# Substitutions in an antibody Fv modelled against RecX

The target was the regulatory protein RecX from *Cardiobacterium*.

Target sequence: MSSSDDARRAIEARCLAALGRREYSRAELAAKLGEFPAEDVAAVLETLAERGWQSDARFAESYLRGHRGYGRLKIRHELEARGIRGELLRETLDSADWFAAAREVYQKKYSAPATTPQERAKRQRFMAQRGFSYEEIQQAMTATQDEA

Starting Fv, numbered sequentially along each chain: VH: QVQLVESGGGVVRPGRSLRLSCAASGFTFSNHRMNWVRQAPGKGLEWVAYIFYGSLLIYYRDSVKGRFTISRDDSKNTLYLQMNSLRTEDTAVYYCARVGEGDSDDSDYYTGMDVWGLGTTVTVSS VL: DIVMTQSPLSLSVTPGEPASISCRSSQSVVLFEGDNDLDWYLQKPGHSPQLLIYLASNRASGVPDRFSGSGSGTEYTLKISRVEAEDVGVYYCMQFVQFPLTFGQGTKLEIK

This is the structural model for those sequences.
Amino acid sequence: MSSSDDARRAIEARCLAALGRREYSRAELAAKLGEFPAEDVAAVLETLAERGWQSDARFAESYLRGHRGYGRLKIRHELEARGIRGELLRETLDSADWFAAAREVYQKKYSAPATTPQERAKRQRFMAQRGFSYEEIQQAMTATQDEA
Amino acid sequence: QVQLVESGGGVVRPGRSLRLSCAASGFTFSNHRMNWVRQAPGKGLEWVAYIFYGSLLIYYRDSVKGRFTISRDDSKNTLYLQMNSLRTEDTAVYYCARVGEGDSDDSDYYTGMDVWGLGTTVTVSS
Amino acid sequence: DIVMTQSPLSLSVTPGEPASISCRSSQSVVLFEGDNDLDWYLQKPGHSPQLLIYLASNRASGVPDRFSGSGSGTEYTLKISRVEAEDVGVYYCMQFVQFPLTFGQGTKLEIK
């Protein structure tokens, strides 16, 4: 048994254990396996993807589900950092209702309408730091006041 | 309400078969990896089997390999454990458990086995 | 197979006092740097197991902050800062670094 075969078994075992718990992007797994030869890592990750055990599409979808407290701008940044790009990135981001997400985050955080301009500004900064757009924030704040 | 409910346990003689079911409700079952875990009377927890999305990857503990078959039907939100050639050592309460996907704003989305069923009792005796 | 060894196997604690349970693995349960793939479960008398701590130190949803986990590599600890009557049961550590998944023997916590 060659040393390359031993390395590939070790890489596969680690990847399967990791994937048994949650989704990972291909780039995320590759970054975590830097102690192994890059050729062996690439070969194993290709095989795991071919078998459907690893999927960038499932990772992107799962990431979105697990990070409901954030807006489109933040999620885009985080997915790009993990190697999600192009059409998959666009499709993933377009699959969510970001206005609804903004309303949910706002209503969970704040139970009463803002009564001062200073409080409105503070709330707007919080929502912007979460990655929501100006339009999403304004709608969320207005909808909560109307329903309250 | 997130819930798992096992059924199909009973009392059988060695060499017989049973099929356990685990009905899931209150969450998207097809998004979750699933486990069976058992507990013999007065003993600790023992992992039995694991199944991935779409049944693409399956693992068993060595003592049940070849006798037990884990499966899932995502259209029915149900996990199964077919137990053949039962032995007295298989006597236990059998739990199904889902692997959690998290709901934290700032943490990894893995959360262990975050939901467990109520358990169903299998007794194998002569 | 990774053997998980808990200590002590039994604890008797006066309410309001702290408790500490250790779990040692026969090999590292660190899958990737920064990931300590050890979880803690509680089984209350007559109940199913419930998740307490995941990834060594994260409390599961609804778990009181008197529960905390720590450790790395092969040595892990679950602490309860002030034991309450509802904490009675058997505590298990579990590794999810490799198949087969394995649990510790359990630690039974009782109230004096």

All structures and binding effects here were computed, and experiments might show something different.

## 1. Light F32Q

Light F32Q gave a large predicted loss, so the starting design remained the baseline. The CDR-L1 phenylalanine had rested against target R14, A18, Y24, L29 and K32, whereas the glutamine variant could not be placed reliably. A polar amide was probably a poor match for this patch of nonpolar groups and aliphatic side-chain stems.

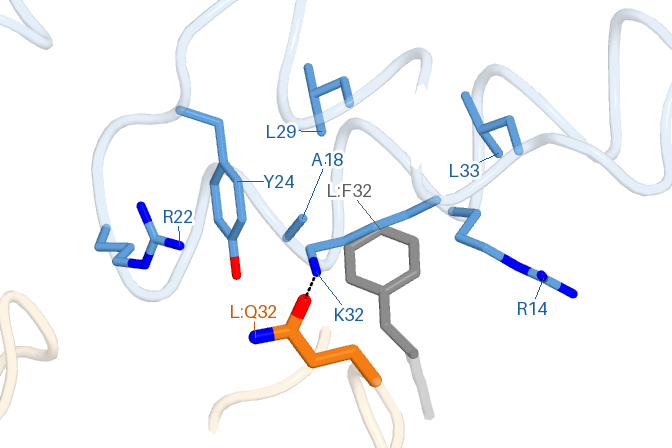
Light F32Q near target R14, A18, Y24, L29 and K32, with the old side chain gray, the new one orange and target residues blue. The close-ups each come from a single predicted structure, whose polar contacts are dashed; the text follows the consensus of the predictions, so the two can differ.

## 2. Light L31F

Light L31F was far inferior by the score and was discarded. Leucine in CDR-L1 had lain along the target helix at R14, A17 and A18. With phenylalanine the binding arrangement was uncertain, suggesting that a larger, rigid ring could not reproduce leucine's fit against the two alanines.

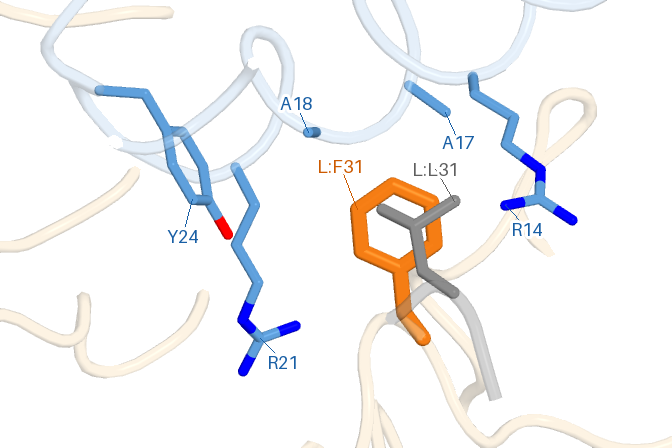
Light L31F beside target R14, A17 and A18.

## 3. Heavy R33S

Heavy R33S was expected to hurt binding severely and was rejected. The CDR-H1 arginine had hydrogen-bonded to the backbone of target L19, G20 and R22 and formed a salt bridge with E23. No dependable complex emerged with serine, which presumably lacked the reach and charge to hold this junction of helix and loop.

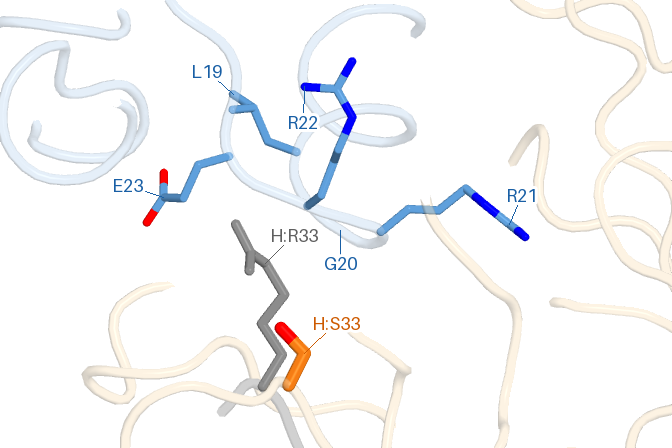
Heavy R33S with target L19 through E23.

## 4. Light L31Y

Light L31Y produced a large predicted loss and was dropped. Leucine's packing against target R14, A17 and A18 gave way to an uncertain placement. Since phenylalanine had fared similarly, aromatic bulk was a likelier cause than the hydroxyl.

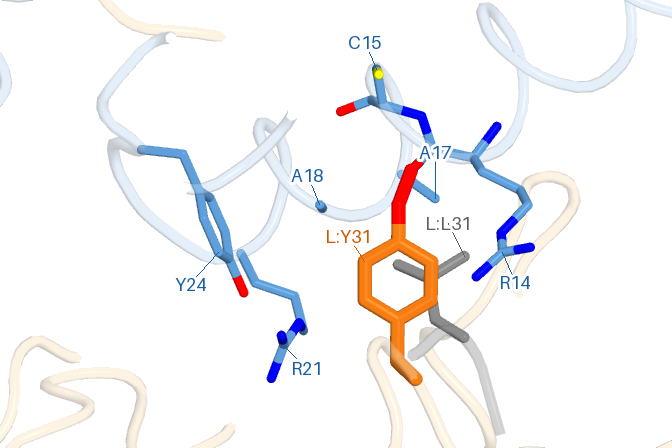
Light L31Y near target R14, A17, A18 and R21.

## 5. Light D35L + light L55T

Light D35L + light L55T left the score essentially unchanged, and the baseline stood. In CDR-L1, aspartate had grazed target Y24 and K32, while leucine grazed only Y24. Light position 55, in CDR-L2, stayed at the fringe of target R21. Elsewhere, light L31 gained a backbone hydrogen bond to target R14 and light D39 a salt bridge with target R21, without evident net benefit.

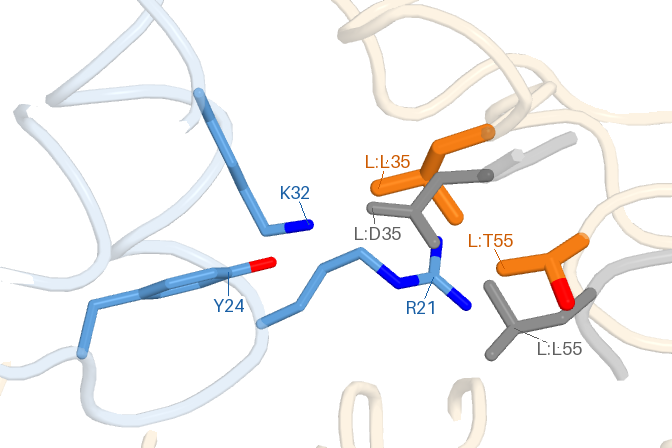
Light D35L + light L55T with target R21, Y24 and K32.

## 6. Heavy Y109F + light D37E

Heavy Y109F + light D37E was predicted to be about neutral and was not retained. The CDR-H3 ring lost its hydrogen bond to the target E23 backbone but still lay against R22 and E23, and now also met F59, Y63 and H67. In CDR-L1, glutamate preserved the salt bridge with target R21. Broader packing may have offset the missing bond, although neither substitution was tested alone.

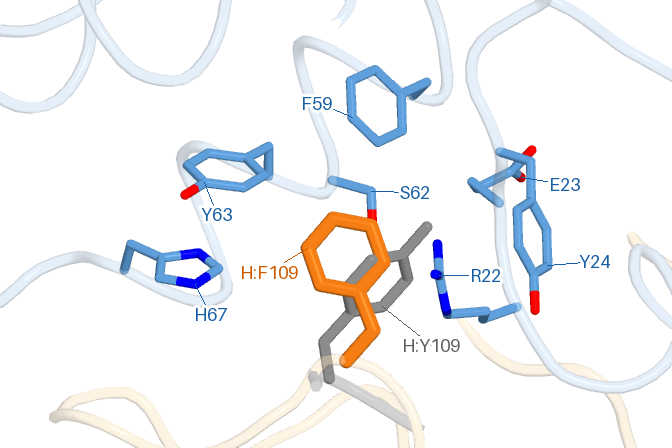
Heavy Y109F among target R22, E23, F59, Y63 and H67.

## 7. Light F32Y

Light F32Y proved far inferior by the score and was set aside. Adding just a hydroxyl to the ring that had contacted target A18, Y24 and L29 left no trustworthy model of the complex. Together with the glutamine result, this suggested a snug site intolerant of polar groups.

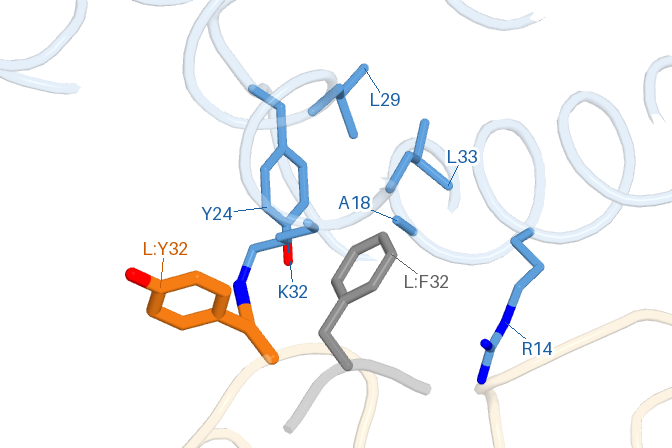
Light F32Y near target A18, Y24, L29 and K32.

## 8. Heavy R33E + heavy Y59W

Heavy R33E + heavy Y59W brought a large predicted loss, and neither was kept. The arginine had bonded to the target backbone and E23, while the CDR-H2 tyrosine had only brushed target L16. The variant's contacts could not be assigned reliably. Placing an acid near target E23 was a plausible cause, though the tryptophan may have contributed.

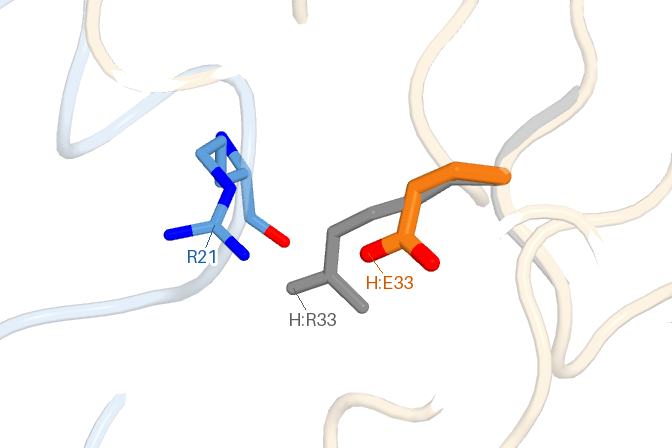
Heavy R33E with target R21, the old binder superimposed on the new pose.

## 9. Heavy Y50F

Heavy Y50F scored about level with the baseline, which stayed in place. The CDR-H2 ring still pressed against target G20 but lost its hydrogen bond to that residue's backbone. The hydroxyl therefore appeared dispensable, perhaps because its bond barely repaid the cost of leaving water.

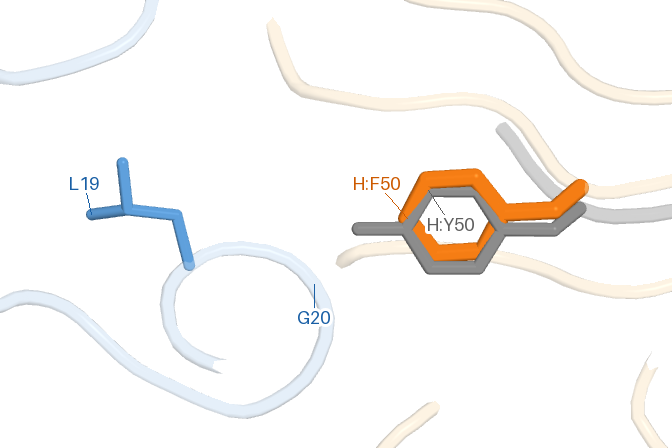
Heavy Y50F beside target L19 and G20.

## 10. Heavy Y109N + light F32D

Heavy Y109N + light F32D was expected to hurt greatly and was discarded. The pair removed one ring from target R22 and E23 and another from the patch around target L29, leaving the Fv's position unresolved. Aspartate at light position 32 fitted the earlier pattern of unfavorable polar replacements, but its share of the loss was unknown.

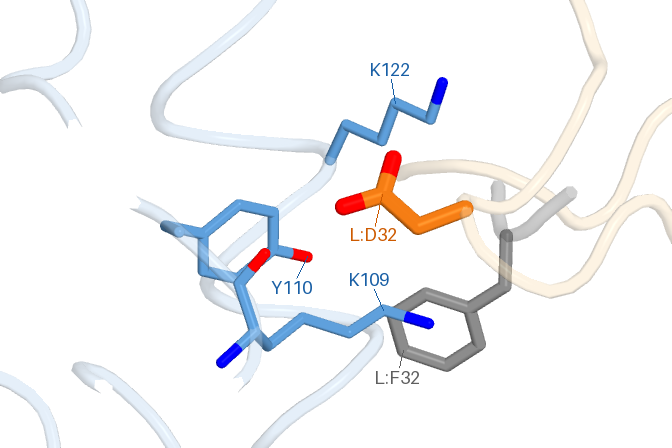
Light F32D with target K109, Y110 and K122, the old binder overlaid on the new pose.

## 11. Light F99W

Light F99W yielded a predicted gain and entered the baseline. The CDR-L3 phenylalanine had made no consistent target contact, and tryptophan only skimmed target G20. The larger ring may have filled space at the interface, but so faint a contact did not explain the gain.

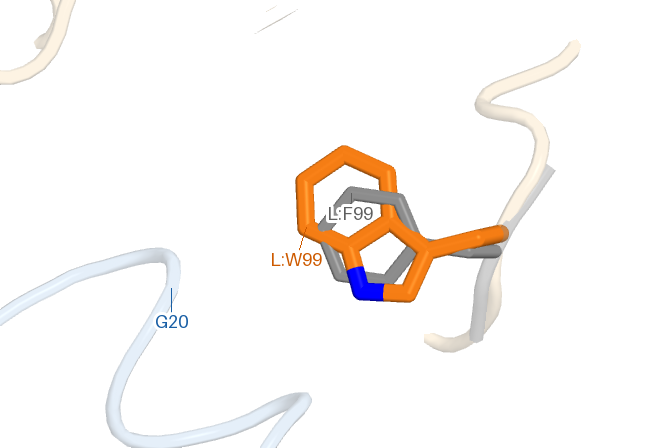
Light F99W next to target G20.

## 12. Heavy R33G + heavy L57M

Heavy R33G + heavy L57M was far inferior to the new baseline by the score and was rejected. Glycine removed the side chain that had bonded to the target backbone and E23, while methionine replaced a CDR-H2 leucine lying against target W53. No reliable arrangement resulted. Step 3 suggested that losing arginine could suffice, leaving methionine's effect undetermined.

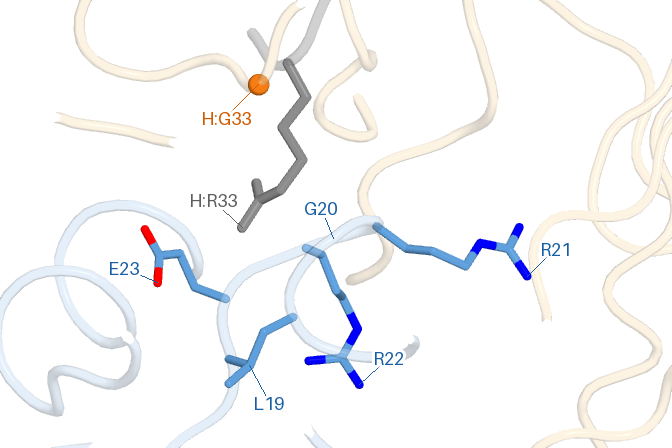
Heavy R33G alongside target L19 through E23.

## 13. Heavy S104G + light F96L

Heavy S104G + light F96L registered a predicted loss and was not adopted. In CDR-H3, serine's marginal contacts with target G66 and H67 gave way to a hydrogen bond between the backbones of glycine and target G69. In CDR-L3, leucine retained phenylalanine's packing against target R21 but not G20. Uncovering G20 may have mattered, as may added loop flexibility.

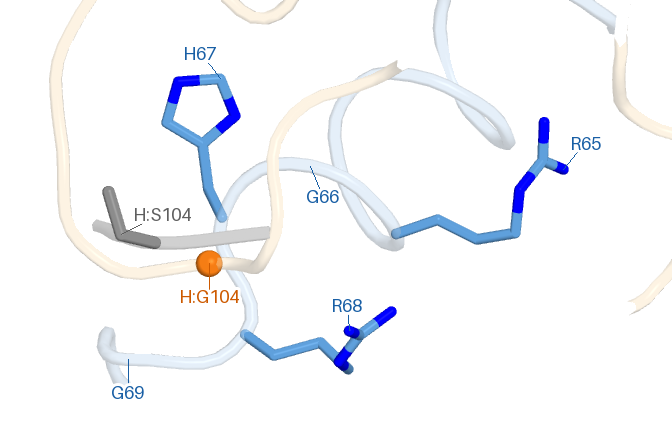
Heavy S104G near target R65 through G69.

## 14. Light L31D

With light L31D the predicted loss was large, so leucine stayed. It had covered target R14, A17 and A18, with a backbone hydrogen bond to R14, whereas the aspartate variant had no convincing placement. A nearby arginine apparently could not make a charge acceptable here. Alongside the aromatic variants, this pointed to a need for moderate size and nonpolar character.

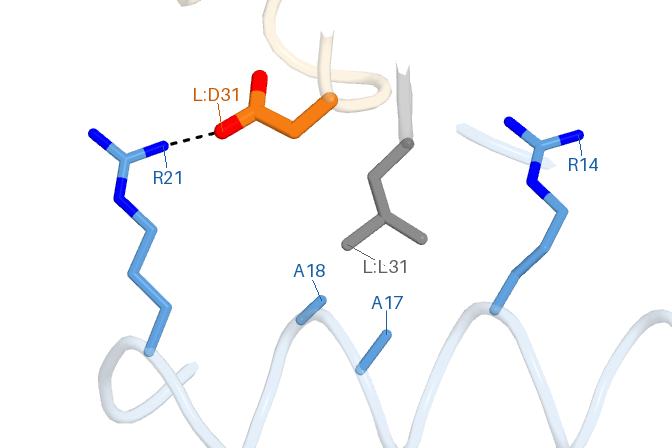
Light L31D with target R14, A17, A18 and R21.

## 15. Heavy V99I

Heavy V99I was superior by the score and was carried forward. The CDR-H3 valine had scarcely reached target R21 in the baseline, while isoleucine, one carbon larger, packed against it. Target R21 also gained a backbone hydrogen bond with heavy T111 and a salt bridge with light D39, though it lost packing against light D37. The added bulk may have seated this arginine better between the chains.

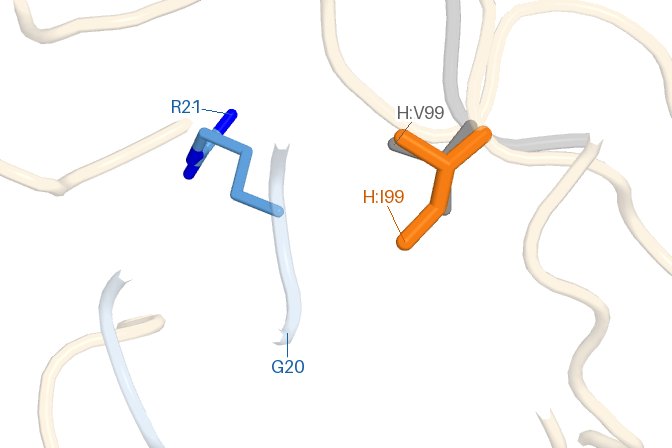
Heavy V99I beside target G20 and R21.

## 16. Heavy S107Q + heavy G112E

Heavy S107Q + heavy G112E was expected to hurt, and the baseline was kept. These CDR-H3 positions remained in only glancing contact with target H67 and R21, respectively, and glutamate formed no salt bridge. Heavy Y53 and T111 gained hydrogen bonds to the target, while heavy Y110 lost its packing against target R22. These mixed changes offered no clear explanation.

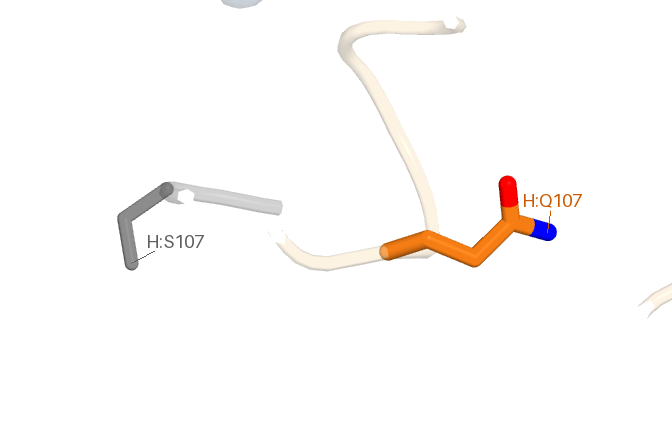
Heavy S107Q, with the old binder overlaid on the new pose and no target residue near enough to draw.

## 17. Heavy F52M + light V97A

Heavy F52M + light V97A gave a predicted gain, and both joined the baseline. In CDR-H2, phenylalanine's packing against target R58 became loose methionine contacts with E23, W53 and R58. Light position 97, in CDR-L3, still only brushed target A17.

Elsewhere, heavy Y53 gained a hydrogen bond to target E23, and light W99 bonded to the target L16 backbone and settled against A17, while light F32 lost its packing against target R14. Smaller side chains may have let their neighbors fit better, but neither substitution could be credited alone.

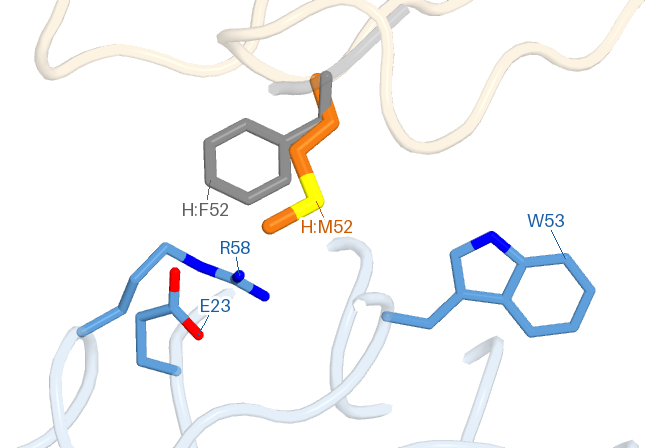
Heavy F52M with target E23, W53 and R58.

## The resulting design and the target's preferences

The best design combined heavy F52M + heavy V99I + light V97A + light F99W. It was far superior to the start by the score, and its interface was modelled with confidence.

Final sequence: VH: QVQLVESGGGVVRPGRSLRLSCAASGFTFSNHRMNWVRQAPGKGLEWVAYIMYGSLLIYYRDSVKGRFTISRDDSKNTLYLQMNSLRTEDTAVYYCARIGEGDSDDSDYYTGMDVWGLGTTVTVSS VL: DIVMTQSPLSLSVTPGEPASISCRSSQSVVLFEGDNDLDWYLQKPGHSPQLLIYLASNRASGVPDRFSGSGSGTEYTLKISRVEAEDVGVYYCMQFAQWPLTFGQGTKLEIK

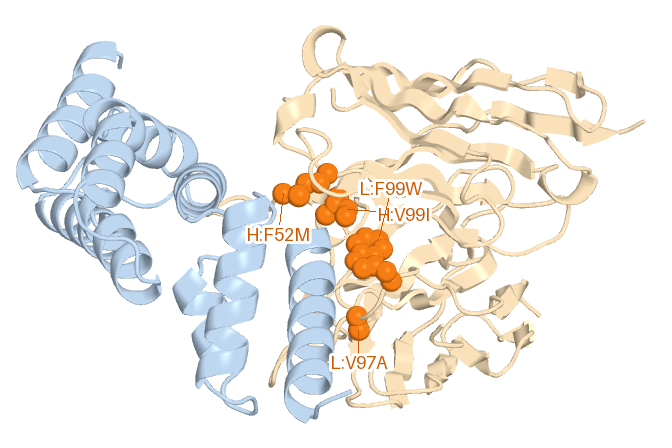
The final complex, with the target pale blue, the binder pale orange and side chains differing from the start as orange spheres.

The predictions favored a binder that held target residues R14 through Y24 with arginine at heavy 33 for the backbone and E23, a medium aliphatic side chain at light 31 for the helix face, and a nonpolar ring at light 32 for the patch around Y24 and L29. In the final model, light D37 and D39 paired with target R21, while aromatic heavy Y109, heavy Y110 and light F96 covered target G20 through R22.

Around this core, the predictions preferred tryptophan at light 99, isoleucine at heavy 99, and heavy M52 together with light A97. They tolerated losing the hydroxyl at heavy 50 and, alongside light D37E, at heavy 109. They most strongly disfavored removing heavy R33, placing an aromatic or acidic residue at light 31, and adding polarity at light 32.